Biochemist: What are the two sequences?

Structural biologist: The target is 2,3-bisphosphoglycerate-dependent phosphoglycerate mutase from Pseudomonadota: MNVSAPRSQVQLLLIRHGESEWNLAQRFTGWADVGLTPRGVRQMQEAGRAIRRSGLVVDRVFSSMLVRCIRSVDCLLLAAGSPSAPRTADWRLNERHYGALTGSSKAEAIARYGADQVQAWRRSYRAVPPPWTQDDVDRVATDPSMEPPCAGLEPLPLAESLAQTVLRVTALWQELIEPSLASAQTVAVVGHGNSLRALVMQLEELSEQAVSCLEIANGEMRAYESGAGRTLHLQCIWQPSALAPISKIL

The starting design is a 92-residue minibinder: MLTPQEILRRILSKIQKLFHDGLANDPEAIKKLIEEVEELIIYLSPKVQEKIREFLEKMRSRPVSFEEFMEFKREAYKLLIEERKEAERRRQ

In silico complex, binder last:
């Protein structure tokens, strides 16, 4: 078994947040603001210790606005020895917005919409799940576990395809994350299954088909080092030993 | 053209981001936040404006917890949604 840890030349870490309550429950999560399980906390602590053992110094962090990412950053940085690293939360790193699928299990969605339709939403780059209605928006607006804020002038998305998620994540990459690489030793990005696919797609030049099938485990780190011409190349993929038996991206 | 609910969401997003960035107790960050919010708040009803200004004054005068923010967020949305629905009923 080839278990790789990041080495000291790493400039960028892409890290999926630890296991959440709805990952464990196999529910479409999207913009529902659910927290980490105890295993999710341990996964992020283990990831932080791996960073520390590698000699890397994380001195800039980007995350989504969702609590499972915010809490994952807290756990990661404390264990990595960098608890005071500057951090920026940005909604453009939020998970794909699953619209009306939010909160449904895969089984419930299949019962309601049929297996072929659910598969299309899960595996298609451009399929958009059913959107929230205004009543849905009103209900979730007063629910403390829902509706992460958007900073900016764009309308609230009511549902997203993977393609739409890629567009907003790419904008954040170009605007803030990529420029920060010039002044930081190691930048960490703590995100979600679909939002990290957007970055992996760009960095590893994946096709739409390949990215739609990409699996990124809870607590997984993808470490990139600078190559010739200042391009980033995947150095290694690290995974926590506290993996759930089933950690598929929905 | 942003609706009042979209404007409120923008304001609440700016406040929540301060908490998540670790800047909710930073006087300069709070000052900048208040300046940005004041440009948007004028498009909301006087009641909603008052609720927002009360919360911003708390942030300026003492440490405010994230839990306090979440309660304020819920109350502000509830007020605005009730106002919108009342206005819709009057027009029917």
């Amino acid at each position: 078994m080839n278990v790789s840890a990041p080495r000291s030349q790493v400039q960028l870490l892409l890290i999926r947040h630890g296991e959440s309550e709805w990952n464990l429950a196999q529910r479409f999560t999207g913009w529902a603001d659910v927290g980490l399980t105890p295993r999710g906390v341990r996964q992020m602590q283990e990831a932080g210790r791996a960073i520390r053992r590698s000699g890397l110094v994380v001195d800039r962090v980007f995350s989504s606005m969702l609590v499972r990412c915010i809490r994952s950053v807290d756990c990661l940085l404390l264990a990595a020895g960098s608890p005071s690293a500057p951090r920026t939360a940005d909604w453009r790193l939020n998970e794909r917005h699953y619209g009306a699928l939010t909160g449904s299990s895969k089984a419930e969605a299949i019962a309601r919409y049929g297996a072929d339709q659910v598969q299309a939403w899960r595996r298609s780059y451009r399929a958009v799940p059913p959107p929230w209605t205004q009543d849905d928006v009103d209900r979730v607006a007063t629910d403390p576990s829902m509706e992460p804020p958007c900073a900016g002038l764009e309308p609230l998305p009511l549902a997203e395809s993977l393609a739409q998620t890629v567009l907003r994540v790419t904008a954040l990459w170009q605007e803030l994350i990529e420029p920060s690489l010039a002044s930081a030793q190691t930048v960490a990005v703590v995100g979600h299954g679909n939002s990290l696919r957007a970055l992996v797609m760009q960095l590893e030049e994946l096709s739409e088909q390949a990215v739609s099938c990409l699996e990124i485990a809870n607590g997984e780190m993808r470490a990139y080092e600078s190559g010739a011409g200042r391009t980033l190349h995947l150095q290694c993929i690290w995974q926590p030993s506290a993996l759930a038996p089933i950690s598929k991206i929905l | 053209m942003l609706t009042p609910q979209e404007i409120l969401r923008r304001i609440l997003s700016k406040i929540q981001k301060l908490f998540h960035d670790g800047l909710a107790n930073d006087p300069e960050a709070i000052k900048k936040l208040i300046e940005e919010v004041e440009e948007l708040i004028i498009y909301l009803s006087p009641k909603v404006q008052e609720k927002i200004r009360e919360f911003l004054e708390k942030m300026r005068s003492r440490p405010v917890s994230f839990e306090e923010f979440m309660e304020f967020k819920r109350e502000a949305y509830k007020l605005l949604i009730e106002e919108r629905k009342e206005a819709e009923r009057r027009r029917q």

Biochemist: Where does it sit?

Structural biologist: Binder helices 1 and 4 lie against the target's M65 and I70, a strand around A89, and a proline-rich stretch from about A141 to L156. All structures and binding effects here are computed, so they may be mistaken.

Biochemist: What does the substitution F66L do, in helix 4?

Structural biologist: It brings a large predicted loss. Neither side chain touches the target consistently. Elsewhere, binder K17 leaves target M65 and binder R10 gains a salt bridge to target E154, which hardly explains the drop. We keep the starting design.

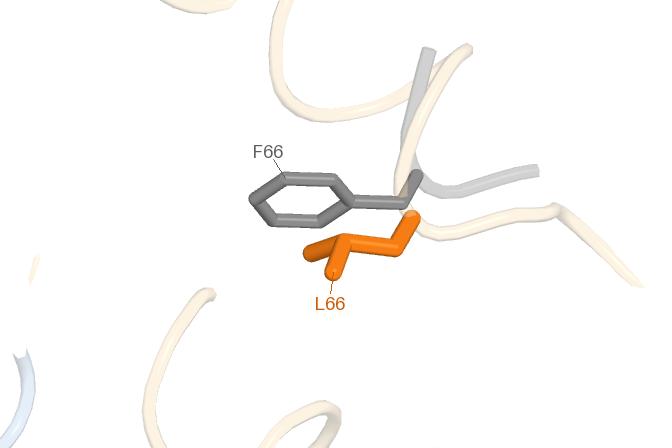
F66L, with no target residue near enough to draw; close-ups show old side chains in gray, new ones in orange and target residues in blue. In every panel, a dashed line is a polar contact in that particular model; a bond that most other predictions lack is treated as absent in the text.

Biochemist: And S13T, in helix 1?

Structural biologist: That ranks higher and enters the working design. Threonine keeps serine's packing and backbone hydrogen bond with target C150, and also reaches A151, plausibly through its extra methyl group. Binder R10 also pairs with target E154.

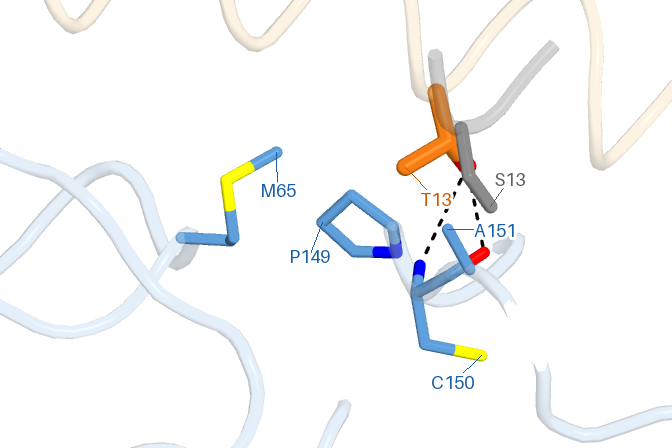
S13T beside target M65, P149, C150 and A151.

Biochemist: What about E67D, in helix 4?

Structural biologist: It is predicted to be neutral, so glutamate stays. The charge is unchanged, and neither acid has a lasting contact with the target.

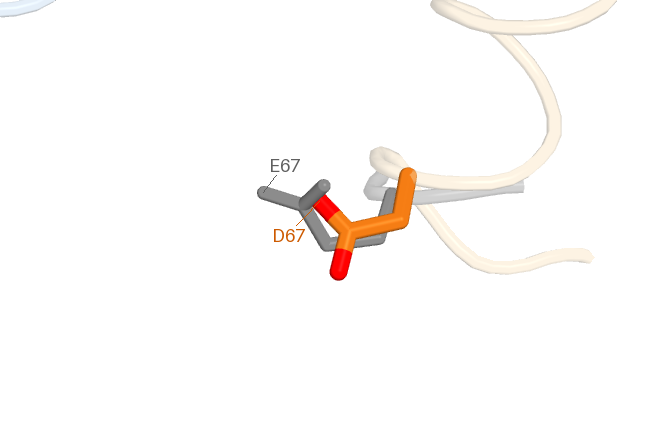
E67D, with no target residue within drawing range.

Biochemist: How does H20G fare, in helix 1?

Structural biologist: It is predicted to strengthen binding, and we carry it forward. Histidine rests against target M65 and I70, whereas glycine's backbone hydrogen-bonds to R87. The binder shifts: its Q5 bonds to target E147, and its Q16 to D33 and the M65 backbone, while its R84 loses a salt bridge to D138. Removing the ring may let the helix settle more favorably.

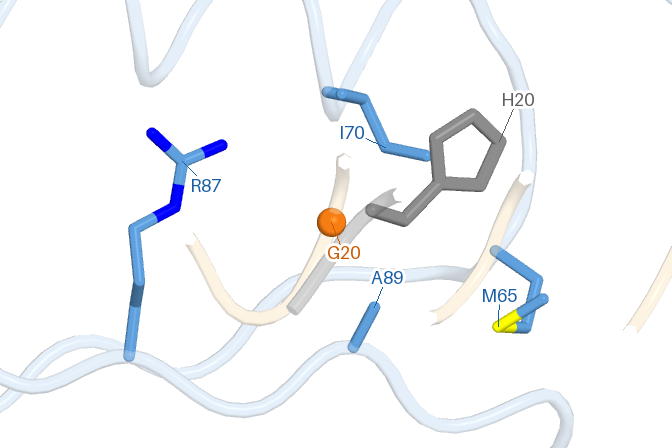
H20G with target M65, I70, R87 and A89.

Biochemist: Next door, what about D21R?

Structural biologist: That step is a predicted loss, and we drop it. Aspartate hydrogen-bonds to the backbone of target A89, but arginine only grazes R87, and binder K17 loses its own bond to A89. A positive charge may be unwelcome beside the target's arginine.

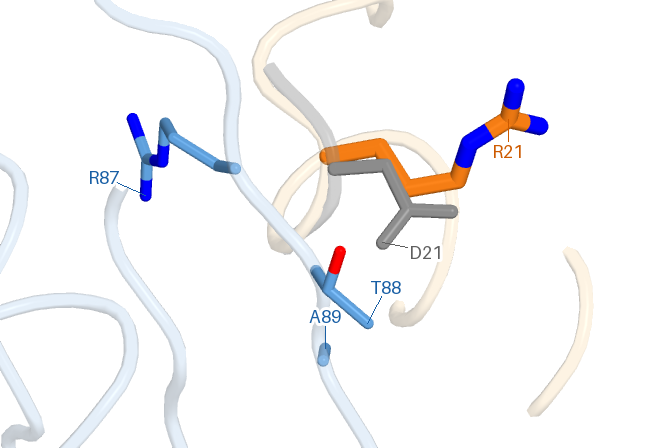
D21R near target R87, T88 and A89.

Biochemist: And I81H, in helix 4?

Structural biologist: The ranking is about level, so isoleucine stays. It lies against target A141, T142 and P144. Histidine keeps T142 and hydrogen-bonds to the A141 backbone, apparently an even trade.

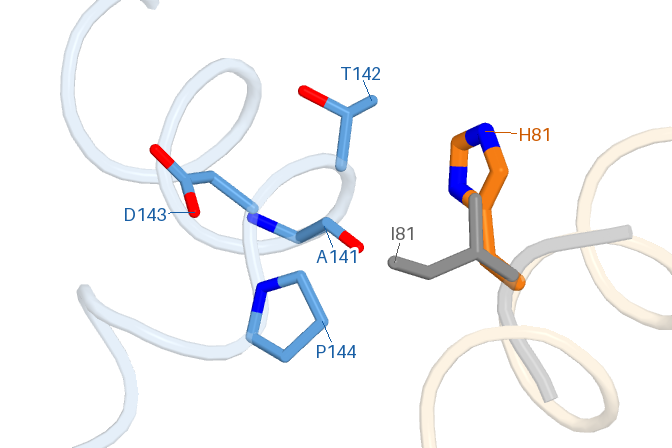
I81H beside target A141 through P144.

Biochemist: What happens with K17Q and D21E together?

Structural biologist: The model sees no real change, and neither is kept. Glutamine reproduces lysine's contact with target M65 and its bond to the A89 backbone. Glutamate gives up aspartate's A89 bond and leans on T88, suggesting that this bond is negotiable.

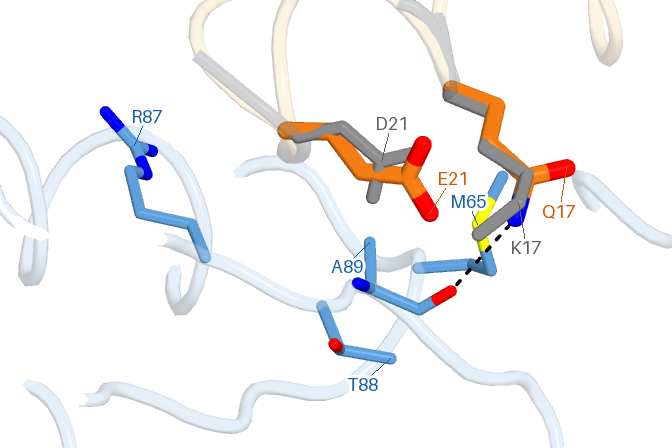
K17Q and D21E with target M65, R87, T88 and A89.

Biochemist: What does I81T do?

Structural biologist: It is predicted to be neutral, and the working design stands. The smaller threonine only brushes target T142, so isoleucine's broader packing seems to contribute little.

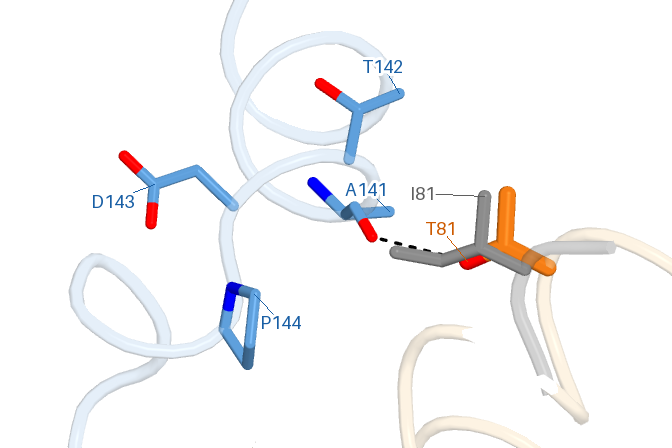
I81T alongside target A141 through P144.

Biochemist: How about R10W with Q16H, both in helix 1?

Structural biologist: The pair is less likely to bind, by the model, and is discarded. Tryptophan lies on target G152 and L153, replacing arginine's faint contacts with G152 and E154. Histidine keeps glutamine's bond to the M65 backbone but loses D33 and I70. The binder shifts, breaking the bonds from its Q5 to target E147 and its G20 to R87. The added packing seems not to repay the lost hydrogen bonds, though either substitution could be responsible.

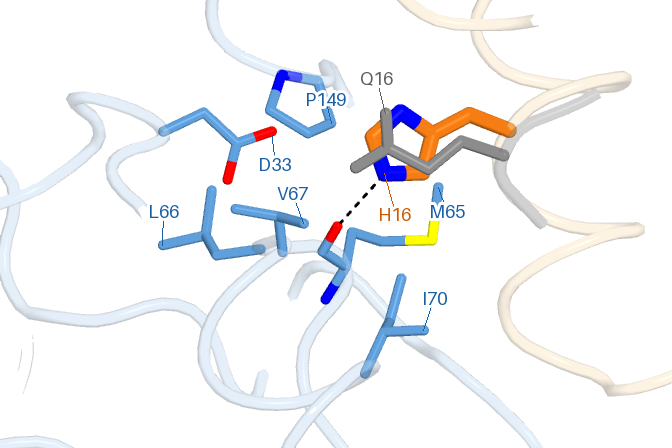
Q16H among target D33, M65, L66, V67, I70 and P149.

Biochemist: And R9D in helix 1, with R74W in helix 4?

Structural biologist: They rank far lower and are set aside. In the working design, R9 forms a salt bridge with target E147 and lies against L156, while binder R74 just skims P144. The variant has no reliable placement, so its contacts are unknown. Repulsion between aspartate and E147 is plausible, but tryptophan's bulk could matter too.

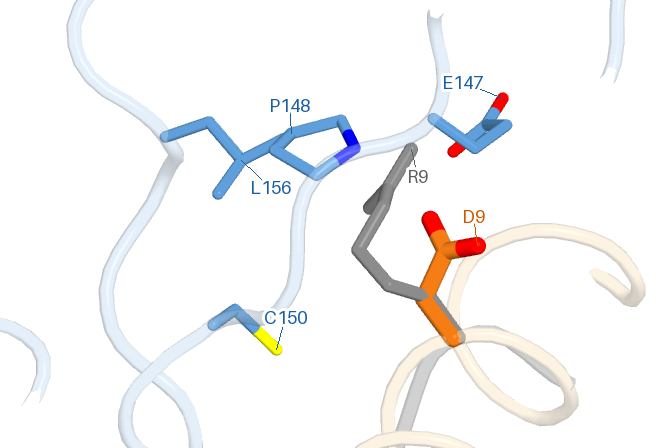
R9D laid onto the earlier design's pose, with target E147, P148, C150 and L156.

Biochemist: What about Q5M, early in helix 1?

Structural biologist: Predicted binding is about the same, so glutamine remains. Its hydrogen bond to target E147 disappears and methionine finds no stable partner, so that bond looks dispensable.

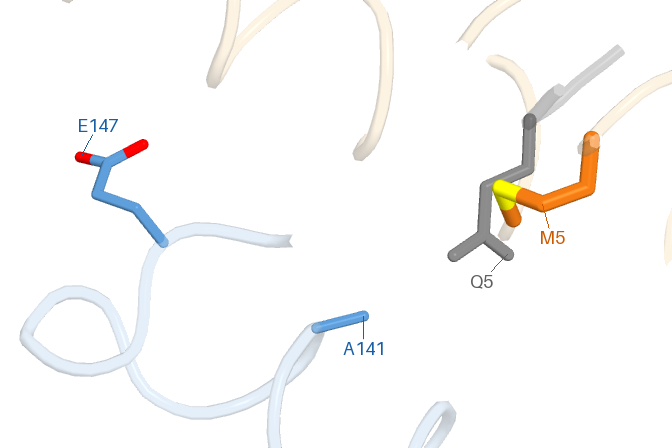
Q5M near target A141 and E147.

Biochemist: How do R9K and the loop substitution G22I fare?

Structural biologist: Together they are predicted to be strongly deleterious, and we keep neither. Lysine touches target E147 and P148 but lacks arginine's salt bridge and L156 contact. Isoleucine presses on target R87, which glycine hardly reaches, and binder G20 and Q5 lose their hydrogen bonds. Lysine's shorter reach or crowding at R87 could each contribute.

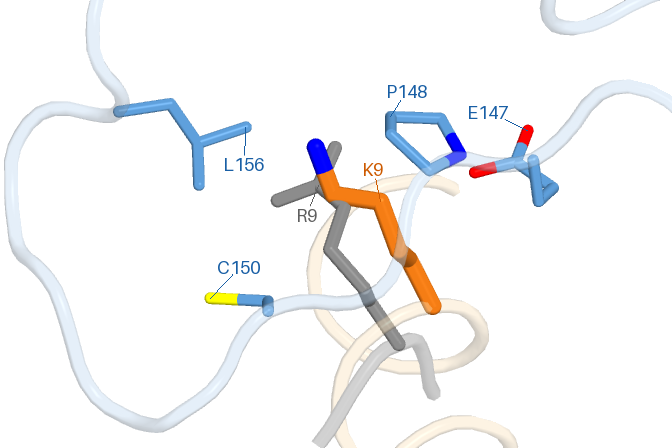
R9K with target E147, P148, C150 and L156.

Biochemist: What does T13W do?

Structural biologist: It ranks about equally, and threonine stays. Tryptophan spreads over target M65, W91 and P149 through A151, but forfeits the C150 backbone bond. The wider packing may merely offset that loss.

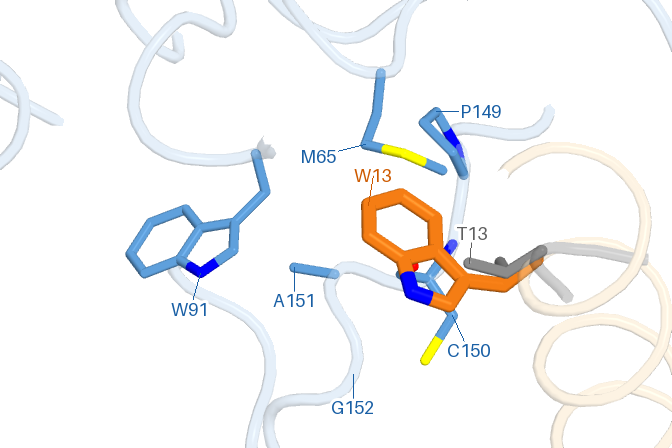
T13W among target M65, W91 and P149 through G152.

Biochemist: And G20D with I81V?

Structural biologist: That is a large predicted loss, so both are dropped. With no trustworthy pose, I can't say what replaces glycine's bond to target R87 or isoleucine's packing around T142. Since binder position 81 tolerates histidine and threonine, I suspect the side chain added at 20, though this step doesn't isolate it.

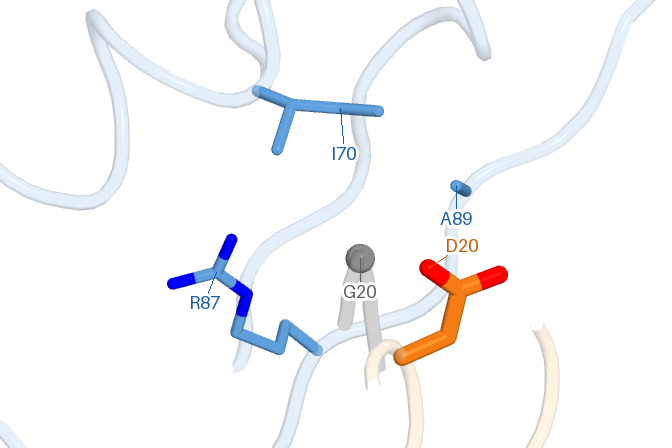
G20D near target I70, R87 and A89.

Biochemist: What about F66L combined with E67R?

Structural biologist: That is a predicted gain, and both are kept. In the working design, F66 now touches target V67 and I70; leucine holds both and adds R71. Binder E67 has a salt bridge to target R71, while arginine has no persistent contact, so the contacts explain the gain poorly. F66L alone ranks far lower in the starting design, so its effect may depend on E67R, S13T or H20G.

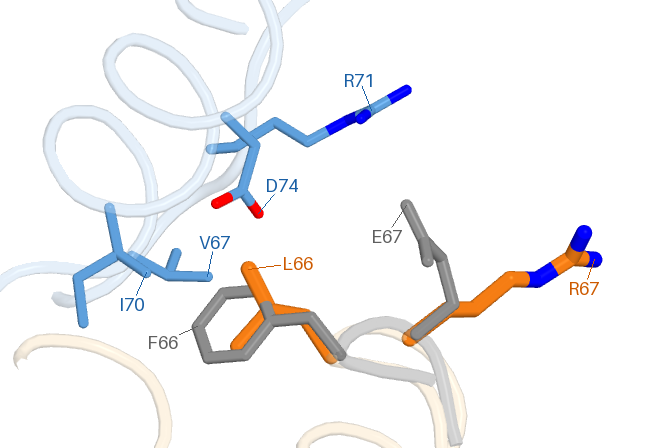
F66L and E67R with target V67, I70, R71 and D74.

Biochemist: Which design comes out best overall?

Structural biologist: The one carrying S13T, H20G, F66L and E67R. It ranks far above the start, with a confidently predicted interface: MLTPQEILRRILTKIQKLFGDGLANDPEAIKKLIEEVEELIIYLSPKVQEKIREFLEKMRSRPVSLREFMEFKREAYKLLIEERKEAERRRQ

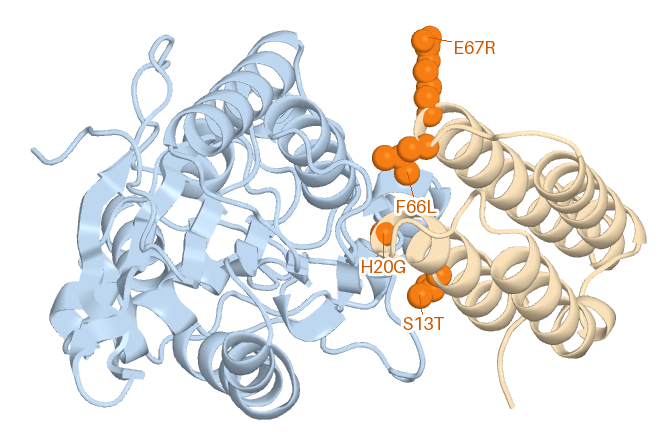
The final complex, with the target pale blue, the binder pale orange and side chains that differ from the start as orange spheres.

Biochemist: So what does this target want from a binder?

Structural biologist: The predictions favor a helix 1 that pairs with the target's acids and exposed backbone. That means arginines at binder positions 9 and 10 facing E147 and E154, threonine at 13 against P149 through A151, and glycine at 20 beside R87. Binder Q16, K17 and D21 supply hydrogen bonds to target D33, M65 and A89.

Helix 4 adds mostly nonpolar packing: binder L66, favored here alongside R67, covers target V67 and I70, and binder Y77 lies on P144. Binder positions 5 and 81 look forgiving.

The predictions argue against arginine at binder position 21 and, less certainly because the substitutions come paired, against replacing R9 or Q16, or adding bulk at 20 and 22. Extra aromatic contact, as with tryptophan at 13, need not bring a predicted gain.